Side-chain changes in a nanobody directed at a HicB family antitoxin

A binder at this site must cover apolar side chains while accommodating the carboxylates, hydroxyls and backbone groups that lie among them, since polar groups are costly to remove from water without a new partner. The site spans strands, loops and a helical surface of the type II toxin-antitoxin system HicB family antitoxin from Rosenbergiella collisarenosi. The binder is a 113-residue nanobody (VHH). None of these nanobodies has been made or assayed, and all structures and binding effects are computed predictions.

Target sequence, which may be one domain of the protein: MKYALKIEFDPNTDSYLATCRDLPLMASVGCTLADCILEASYGLQAAIELEKEQGRPEPIPSKAFDNEYLVAPASNGSF

Starting nanobody: QVQLQESGGGLVQAGGSLRLSCAASGNTSSILAIGWYRQAPGKEREFVAAIHIFGITTYADSVKGRFTISRDNAKNTVYLQMNSLKPEDTAVYYCASTYGRYWGQGTQVTVSS

Predicted structure:
Amino acid sequence: MKYALKIEFDPNTDSYLATCRDLPLMASVGCTLADCILEASYGLQAAIELEKEQGRPEPIPSKAFDNEYLVAPASNGSF
Amino acid sequence: QVQLQESGGGLVQAGGSLRLSCAASGNTSSILAIGWYRQAPGKEREFVAAIHIFGITTYADSVKGRFTISRDNAKNTVYLQMNSLKPEDTAVYYCASTYGRYWGQGTQVTVSS
């Protein structure tokens, strides 16, 4: 299940920020786009786990806009 | 470890304004986002607004144009300016950090007609 991320570059910190409309408090930062996407996969998983711990269901992913990235939550999930 | 403390709640007439504050203390350097949620009696907690480290803001549709979130980095404090308040805005308002990892204890906002 993939979530739509908005990824923006901040020239002041020379870094990328990923945010998610389906998980408003999810945020991830990386020095490159690829690093930011990787960090976002872990951020999505952490945010979803905390929603479940608080008794809320995993959000249904919204459809991505043209300028957004589809990223799956990172998982240790071969069990 | 992060502590979040809300303040500024109270009773206000419909059409009025309040400003909520969320003061962050502890290991605040790891915070990438602070946001507000609210919960009315008998309802599920709902998202209100968030601000991210680059100043990017997000609002629930029900509050767009009426509420404004802002940040004072020198004070490690996030503000929620609530204008044009309606009785349906009555709730306990909670401040939360990145991923919803840390939450404050809440502040009551009551809007009378």

Residues are numbered sequentially along each chain, not by an antibody scheme. In the starting model, the nanobody's CDR2 lies against the target's strands, and its CDR3 lies between the target's Pro24 to Ala27 loop and the helical surface. Framework residues Tyr37 and Phe47 rest on target Leu25 and Pro24, respectively. Each mutant is built from and compared with the baseline, meaning the best design up to that point.

Mutant 1. Gly35Ser + Tyr99Leu alters CDR1 and CDR3. Gly35 only grazes target Leu25, whereas Tyr99 lies against target Met26, Gly43, Ala46 and Ala47, hydrogen bonds to the Ala27 backbone, and makes a main-chain hydrogen bond with the Leu25 backbone. Predicted binding is greatly reduced, and the starting design remains the baseline. The mutant cannot be placed reliably on the target. Leucine may be a poor substitute for a flat, polar ring, or serine may crowd position 35; the pair does not separate these effects.

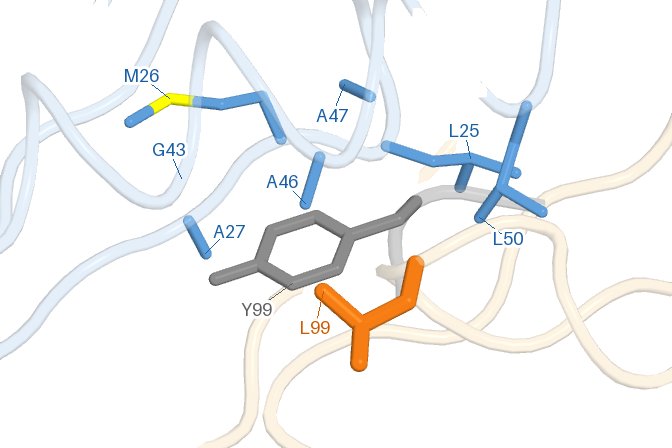
Tyr99Leu is laid onto the baseline pose, with the old side chain in gray, the new one in orange, and target residues including Leu25, Met26, Ala27 and Ala47 in blue. Throughout, dashed lines are the polar contacts of just the one model drawn; a bond that most other predictions lack is treated as absent in the text.

Mutant 2. His52Ser replaces a CDR2 residue that rests on target Thr19 and hydrogen bonds to the backbone of target Pro24. This single change sharply reduces predicted binding and is not kept. No dependable model of the complex results. Serine is probably too short to reach the Pro24 backbone while also covering Thr19, as the ring does.

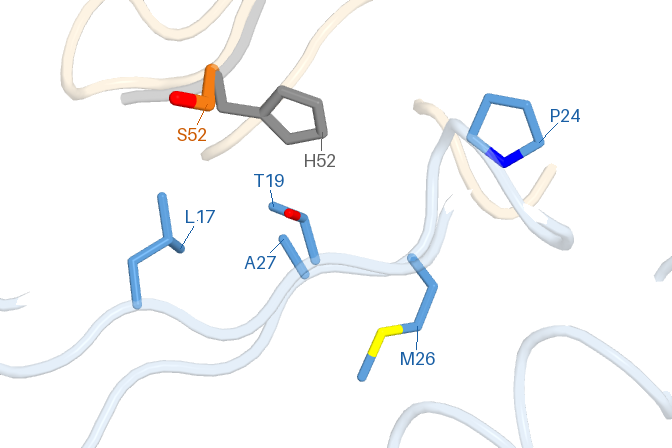
His52Ser is superimposed on the baseline pose beside target Leu17, Thr19, Pro24, Met26 and Ala27.

Mutant 3. Phe54Tyr + Ile56His changes two CDR2 residues facing the strands. Phe54 contacts target Asp10 and Leu17, and Ile56 contacts target Glu8. Predicted binding is essentially unchanged, so the baseline stands. Tyr54 keeps the old contacts, adds target Thr13 and Val29, and hydrogen bonds to Thr13 and Ser15. His56 lies against target Lys6 and Leu17 and hydrogen bonds to Lys6, while binder Tyr99 gains contact with target Leu50. The added contacts bring no clear benefit, perhaps because the new hydrogen bonds only replace those made with water.

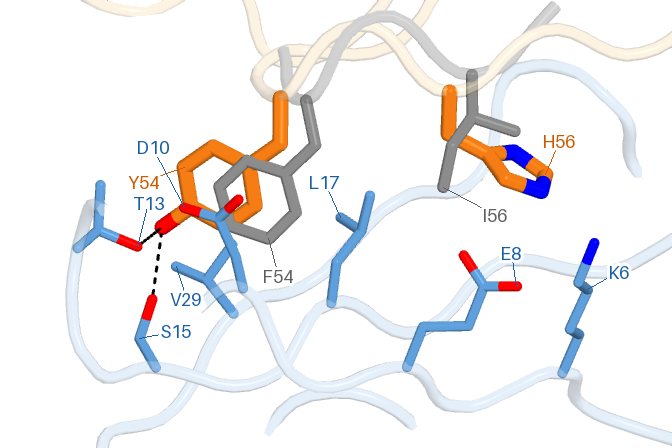
Phe54Tyr + Ile56His is shown with target Lys6, Glu8, Asp10, Thr13, Ser15, Leu17 and Val29.

Mutant 4. In Leu32Thr + Arg101Gln, the original CDR1 leucine sits against target Ala27, and the CDR3 arginine brushes target Ala46 and Leu50. The result is a large reduction in predicted binding, and both changes are dropped. The binding geometry is uncertain. A shorter, more polar threonine may leave Ala27 poorly covered, although loss of the arginine's reach or charge could also contribute.

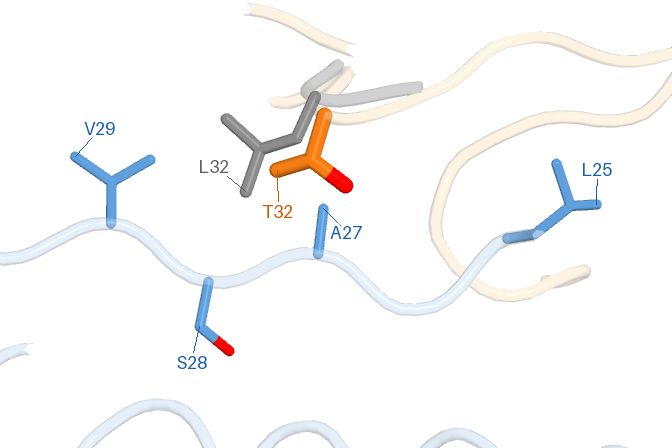
Leu32Thr is placed on the baseline pose near target Leu25, Ala27, Ser28 and Val29.

Mutant 5. Phe54His + Gly100Leu replaces the CDR2 ring on target Asp10 and Leu17, along with a CDR3 glycine whose backbone hydrogen bonds to target Gln54. Predicted binding is strongly reduced, leaving the baseline as it is. New contacts cannot be assigned with confidence. Histidine offers Leu17 a less hydrophobic surface, and leucine restricts a backbone that may need glycine's freedom; either could be responsible.

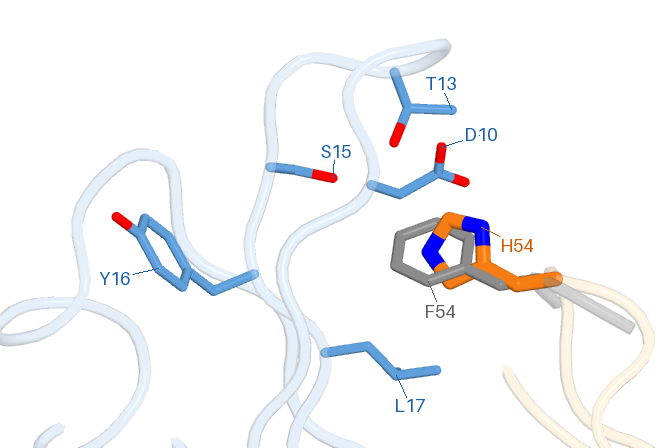
Phe54His appears with target Asp10, Thr13, Ser15, Tyr16 and Leu17.

Mutant 6. Ser97Trp + Tyr99Trp places two indole rings in CDR3. Ser97 makes only glancing contact with target Leu25, and Tyr99 bridges the target's loop and helical surface. Predicted binding is much reduced, and neither change is retained. No well-defined complex emerges. The space beside the target loop may be too small for one or both tryptophans.

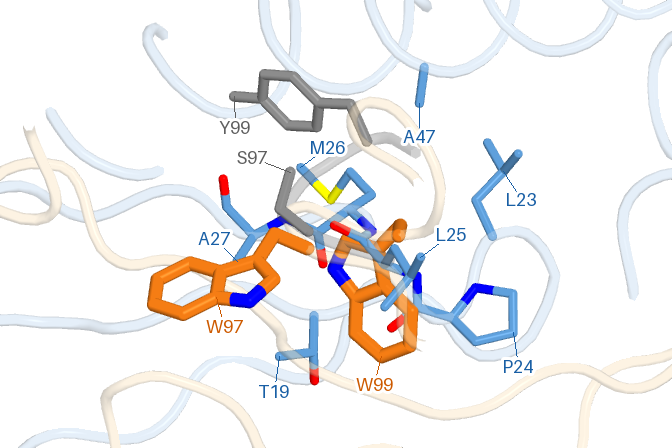
Ser97Trp + Tyr99Trp is overlaid on the baseline pose among target residues including Pro24, Leu25, Met26, Ala27 and Ala47.

Mutant 7. Tyr99Thr + Arg101Gln exchanges the CDR3 ring that covers target Met26, Gly43, Ala46 and Ala47, together with the arginine at the edge of target Ala46 and Leu50. The pair greatly reduces predicted binding and is discarded. The mutant has no reliable placement. Threonine probably cannot span the loop and helix as a ring does, but Arg101Gln also occurs in mutant 4 and may carry its own cost.

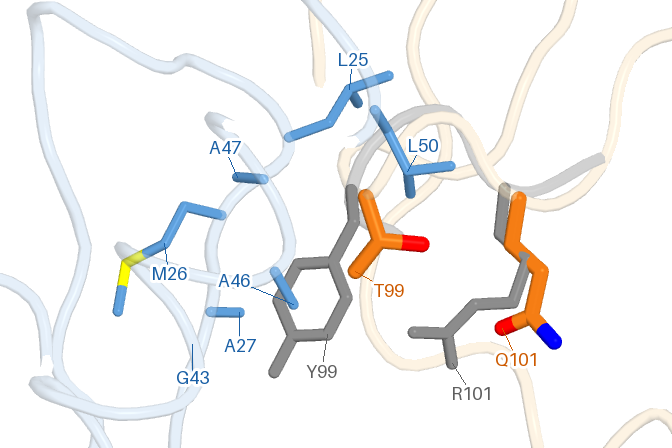
Tyr99Thr + Arg101Gln is laid onto the baseline pose with target Leu25 to Ala27, Gly43, Ala46, Ala47 and Leu50.

Mutant 8. Ile56Leu + Tyr99His alters the CDR2 residue touching target Glu8 and the CDR3 ring that lies between loop and helix and hydrogen bonds to the target Ala27 backbone. Predicted binding is improved, and this mutant becomes the baseline. Leu56 contacts target Lys6, Leu17 and Thr19, and binder Phe54 gains target Ser15. His99 preserves the main-chain bond to target Leu25 and the packing against Met26, Gly43, Ala46 and Ala47, and now rests on Ala27 without the hydrogen bond. A compact ring may fit this space well, and leucine may cover the strands better, but neither change can be credited alone.

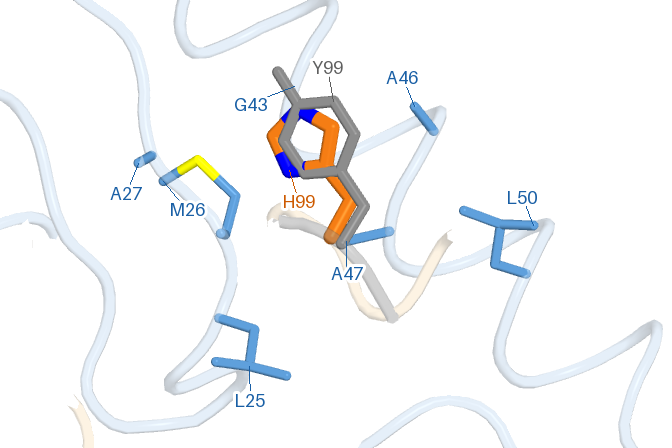
Tyr99His is shown against target Leu25, Met26, Ala27, Gly43, Ala46, Ala47 and Leu50.

Mutant 9. Ile53Met + Arg101Ile involves a CDR2 residue that skims target Leu17 and Val29, and the CDR3 arginine, which in this baseline lies against target Leu50. Predicted binding is sharply reduced, so mutant 8 remains the baseline. The model gives no trustworthy contacts. Position 101 may favor a long, charged side chain over a branched apolar one, or methionine may disturb the shape of CDR2.

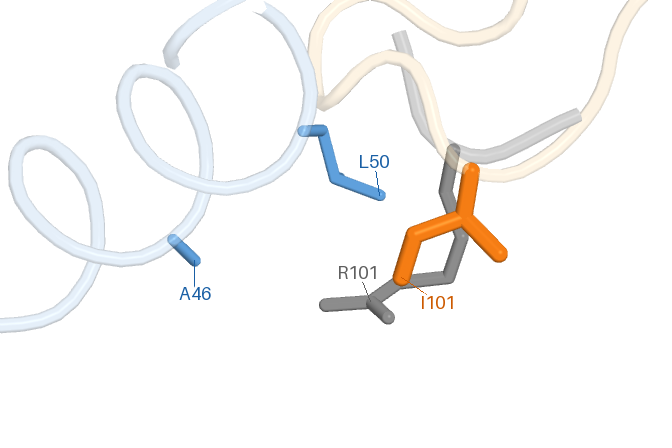
Arg101Ile is superimposed on the baseline pose next to target Ala46 and Leu50.

Mutant 10. Phe54Gly removes a CDR2 side chain that now covers target Asp10, Thr13, Ser15, Leu17 and Val29. A large reduction in predicted binding follows, and phenylalanine is retained. Gly54 keeps only a marginal contact with Asp10, and binder His99 loses its packing against target Ala46. This isolated change suggests that the phenyl ring anchors CDR2 on the strands, although glycine's added flexibility may also matter.

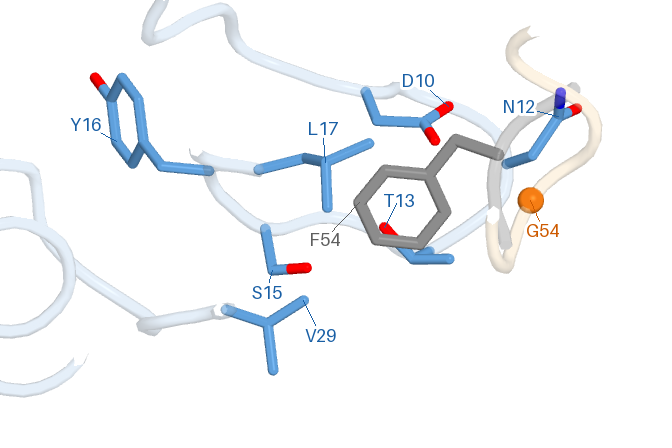
Phe54Gly is shown with target residues including Asp10, Thr13, Ser15, Leu17 and Val29.

Mutant 11. Gly35Leu adds an apolar side chain at a CDR1 position that only just reaches target Leu25. Predicted binding is strongly reduced, and the change is rejected. The nanobody has no convincing position on the target. Taken with the serine in mutant 1, this suggests little room for a side chain here, whether at the interface or within the nanobody itself.

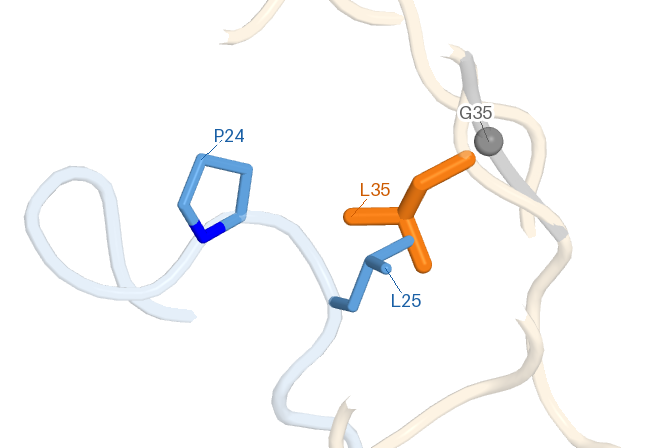
Gly35Leu is placed on the baseline pose beside target Pro24 and Leu25.

Mutant 12. Ser97Leu changes the small CDR3 residue that lightly touches target Leu25. With leucine here, predicted binding is greatly reduced, and the baseline keeps serine. The modelled complex is too uncertain to interpret. As with tryptophan in mutant 6, added bulk may displace CDR3 or crowd its neighbors, so a nearby target leucine need not mean that there is a cavity to fill.

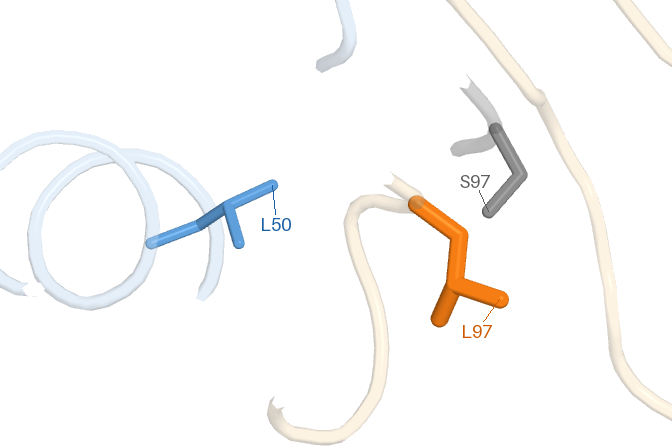
Ser97Leu is shown with target Leu50.

Mutant 13. His52Tyr substitutes the CDR2 ring that contacts target Thr19 and hydrogen bonds to the target Pro24 backbone. The change improves predicted binding and joins Leu56 and His99 in the baseline. Tyr52 keeps both interactions and extends onto target Leu17 and Ala27. Elsewhere, binder Trp103 gains target Leu25, while binder Phe54 loses target Val29. The larger ring probably covers more apolar surface while still supplying a hydrogen bond, a combination that serine in mutant 2 seems too small to offer.

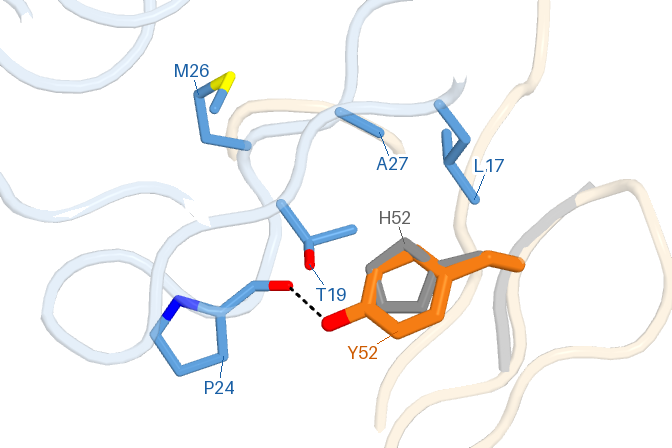
His52Tyr appears among target Leu17, Thr19, Pro24, Met26 and Ala27.

Mutant 14. Phe54Ser + Leu56Tyr shifts an aromatic ring along CDR2. In the baseline, Phe54 lies on target Asp10, Thr13, Ser15 and Leu17, and Leu56 now touches target Glu8 and Leu17. Predicted binding is much reduced, and mutant 13 stays the baseline. No reliable arrangement of the two proteins is found. Loss of the ring at position 54 is a plausible cause, given mutant 10, but the effect of Tyr56 is not isolated.

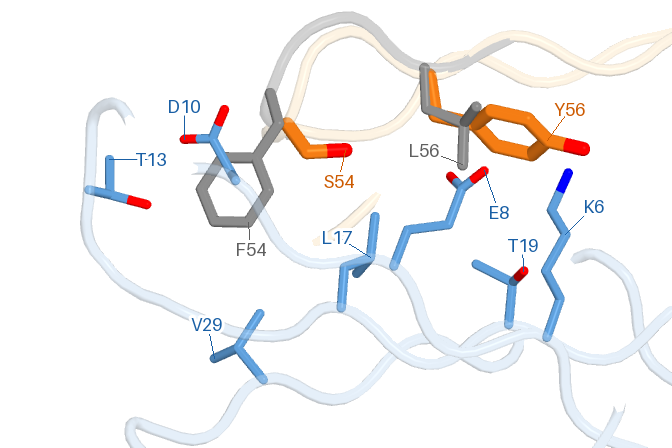
Phe54Ser + Leu56Tyr is overlaid on the baseline pose with target residues including Glu8, Asp10, Thr13 and Leu17.

Mutant 15. Ile53Val + Leu56Ser shortens two CDR2 side chains. Ile53 now rests on target Val29, and Leu56 on target Glu8 and Leu17. Predicted binding is improved, and both changes enter the baseline. Val53 only skims Leu17 and Val29, Ser56 hydrogen bonds to Glu8, and binder Phe54 regains its contact with Val29. A hydroxyl is probably a better neighbor for the carboxylate than a hydrocarbon is, and valine may leave Phe54 more room, though their separate contributions are unknown.

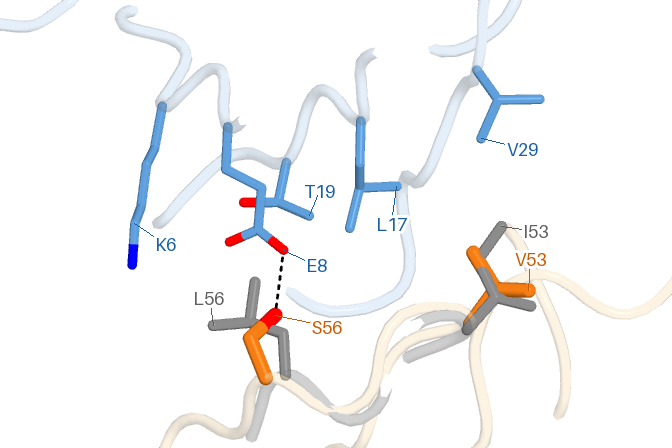
Ile53Val + Leu56Ser is shown with target Lys6, Glu8, Leu17, Thr19 and Val29.

Mutant 16. Gly100Ile adds a branched side chain to CDR3, where glycine makes faint contact with target Leu25, Leu50 and Gln54. Predicted binding is sharply reduced, and the change is not adopted. Ile100 finds no persistent partner on the target. Although binder Ala33 gains contact with Leu25, binder His99 loses its main-chain bond to Leu25 and its packing on target Met26 and Ala27. Isoleucine probably reshapes CDR3 and draws the neighboring histidine off the target loop.

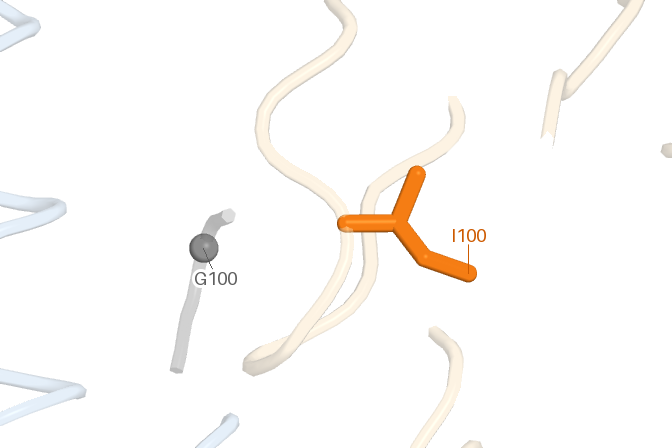
Gly100Ile is shown with the baseline nanobody laid onto the mutant's pose, where no target residue lies near enough to appear.

The best design overall is mutant 15, which carries His52Tyr + Ile53Val + Ile56Ser + Tyr99His relative to the start. Its predicted binding is greatly improved over that of the starting nanobody, and its interface is modelled with confidence.

Final nanobody: QVQLQESGGGLVQAGGSLRLSCAASGNTSSILAIGWYRQAPGKEREFVAAIYVFGSTTYADSVKGRFTISRDNAKNTVYLQMNSLKPEDTAVYYCASTHGRYWGQGTQVTVSS

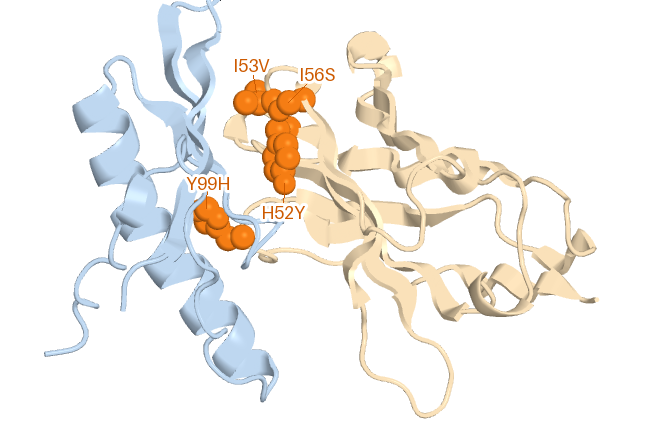
The whole final complex is shown with the target in pale blue, the nanobody in pale orange, and the side chains that differ from the start as orange spheres.

Against this target, the predictions favor an interface built on rings at binder positions 52, 54 and 99. Position 52 favors tyrosine, which covers target Leu17 and Thr19 while hydrogen bonding to the Pro24 backbone. Position 54 favors phenylalanine across target Asp10, Thr13, Ser15, Leu17 and Val29, with tyrosine tolerated in one paired change. Position 99 suits histidine or tyrosine, lying between target Met26 and the helical surface with its main chain bonded to target Leu25. Beside these rings, the favored combination is valine at 53 and a small hydrogen bond donor at 56, facing target Glu8. Binder Leu32, Tyr37, Phe47, Thr98 and Trp103 supply further packing along target Pro24 to Val29, and binder Arg101 rests on target Leu50.

The predictions disfavor trading the ring at binder position 52 or 54 for a very small residue, and they disfavor bulky apolar side chains in place of binder Gly35, Ser97 or Gly100, even though target leucines lie nearby. Replacing binder Leu32 or Arg101, or putting leucine, threonine or tryptophan at 99, also accompanies large losses in predicted binding, but that evidence comes only from paired changes and is less certain.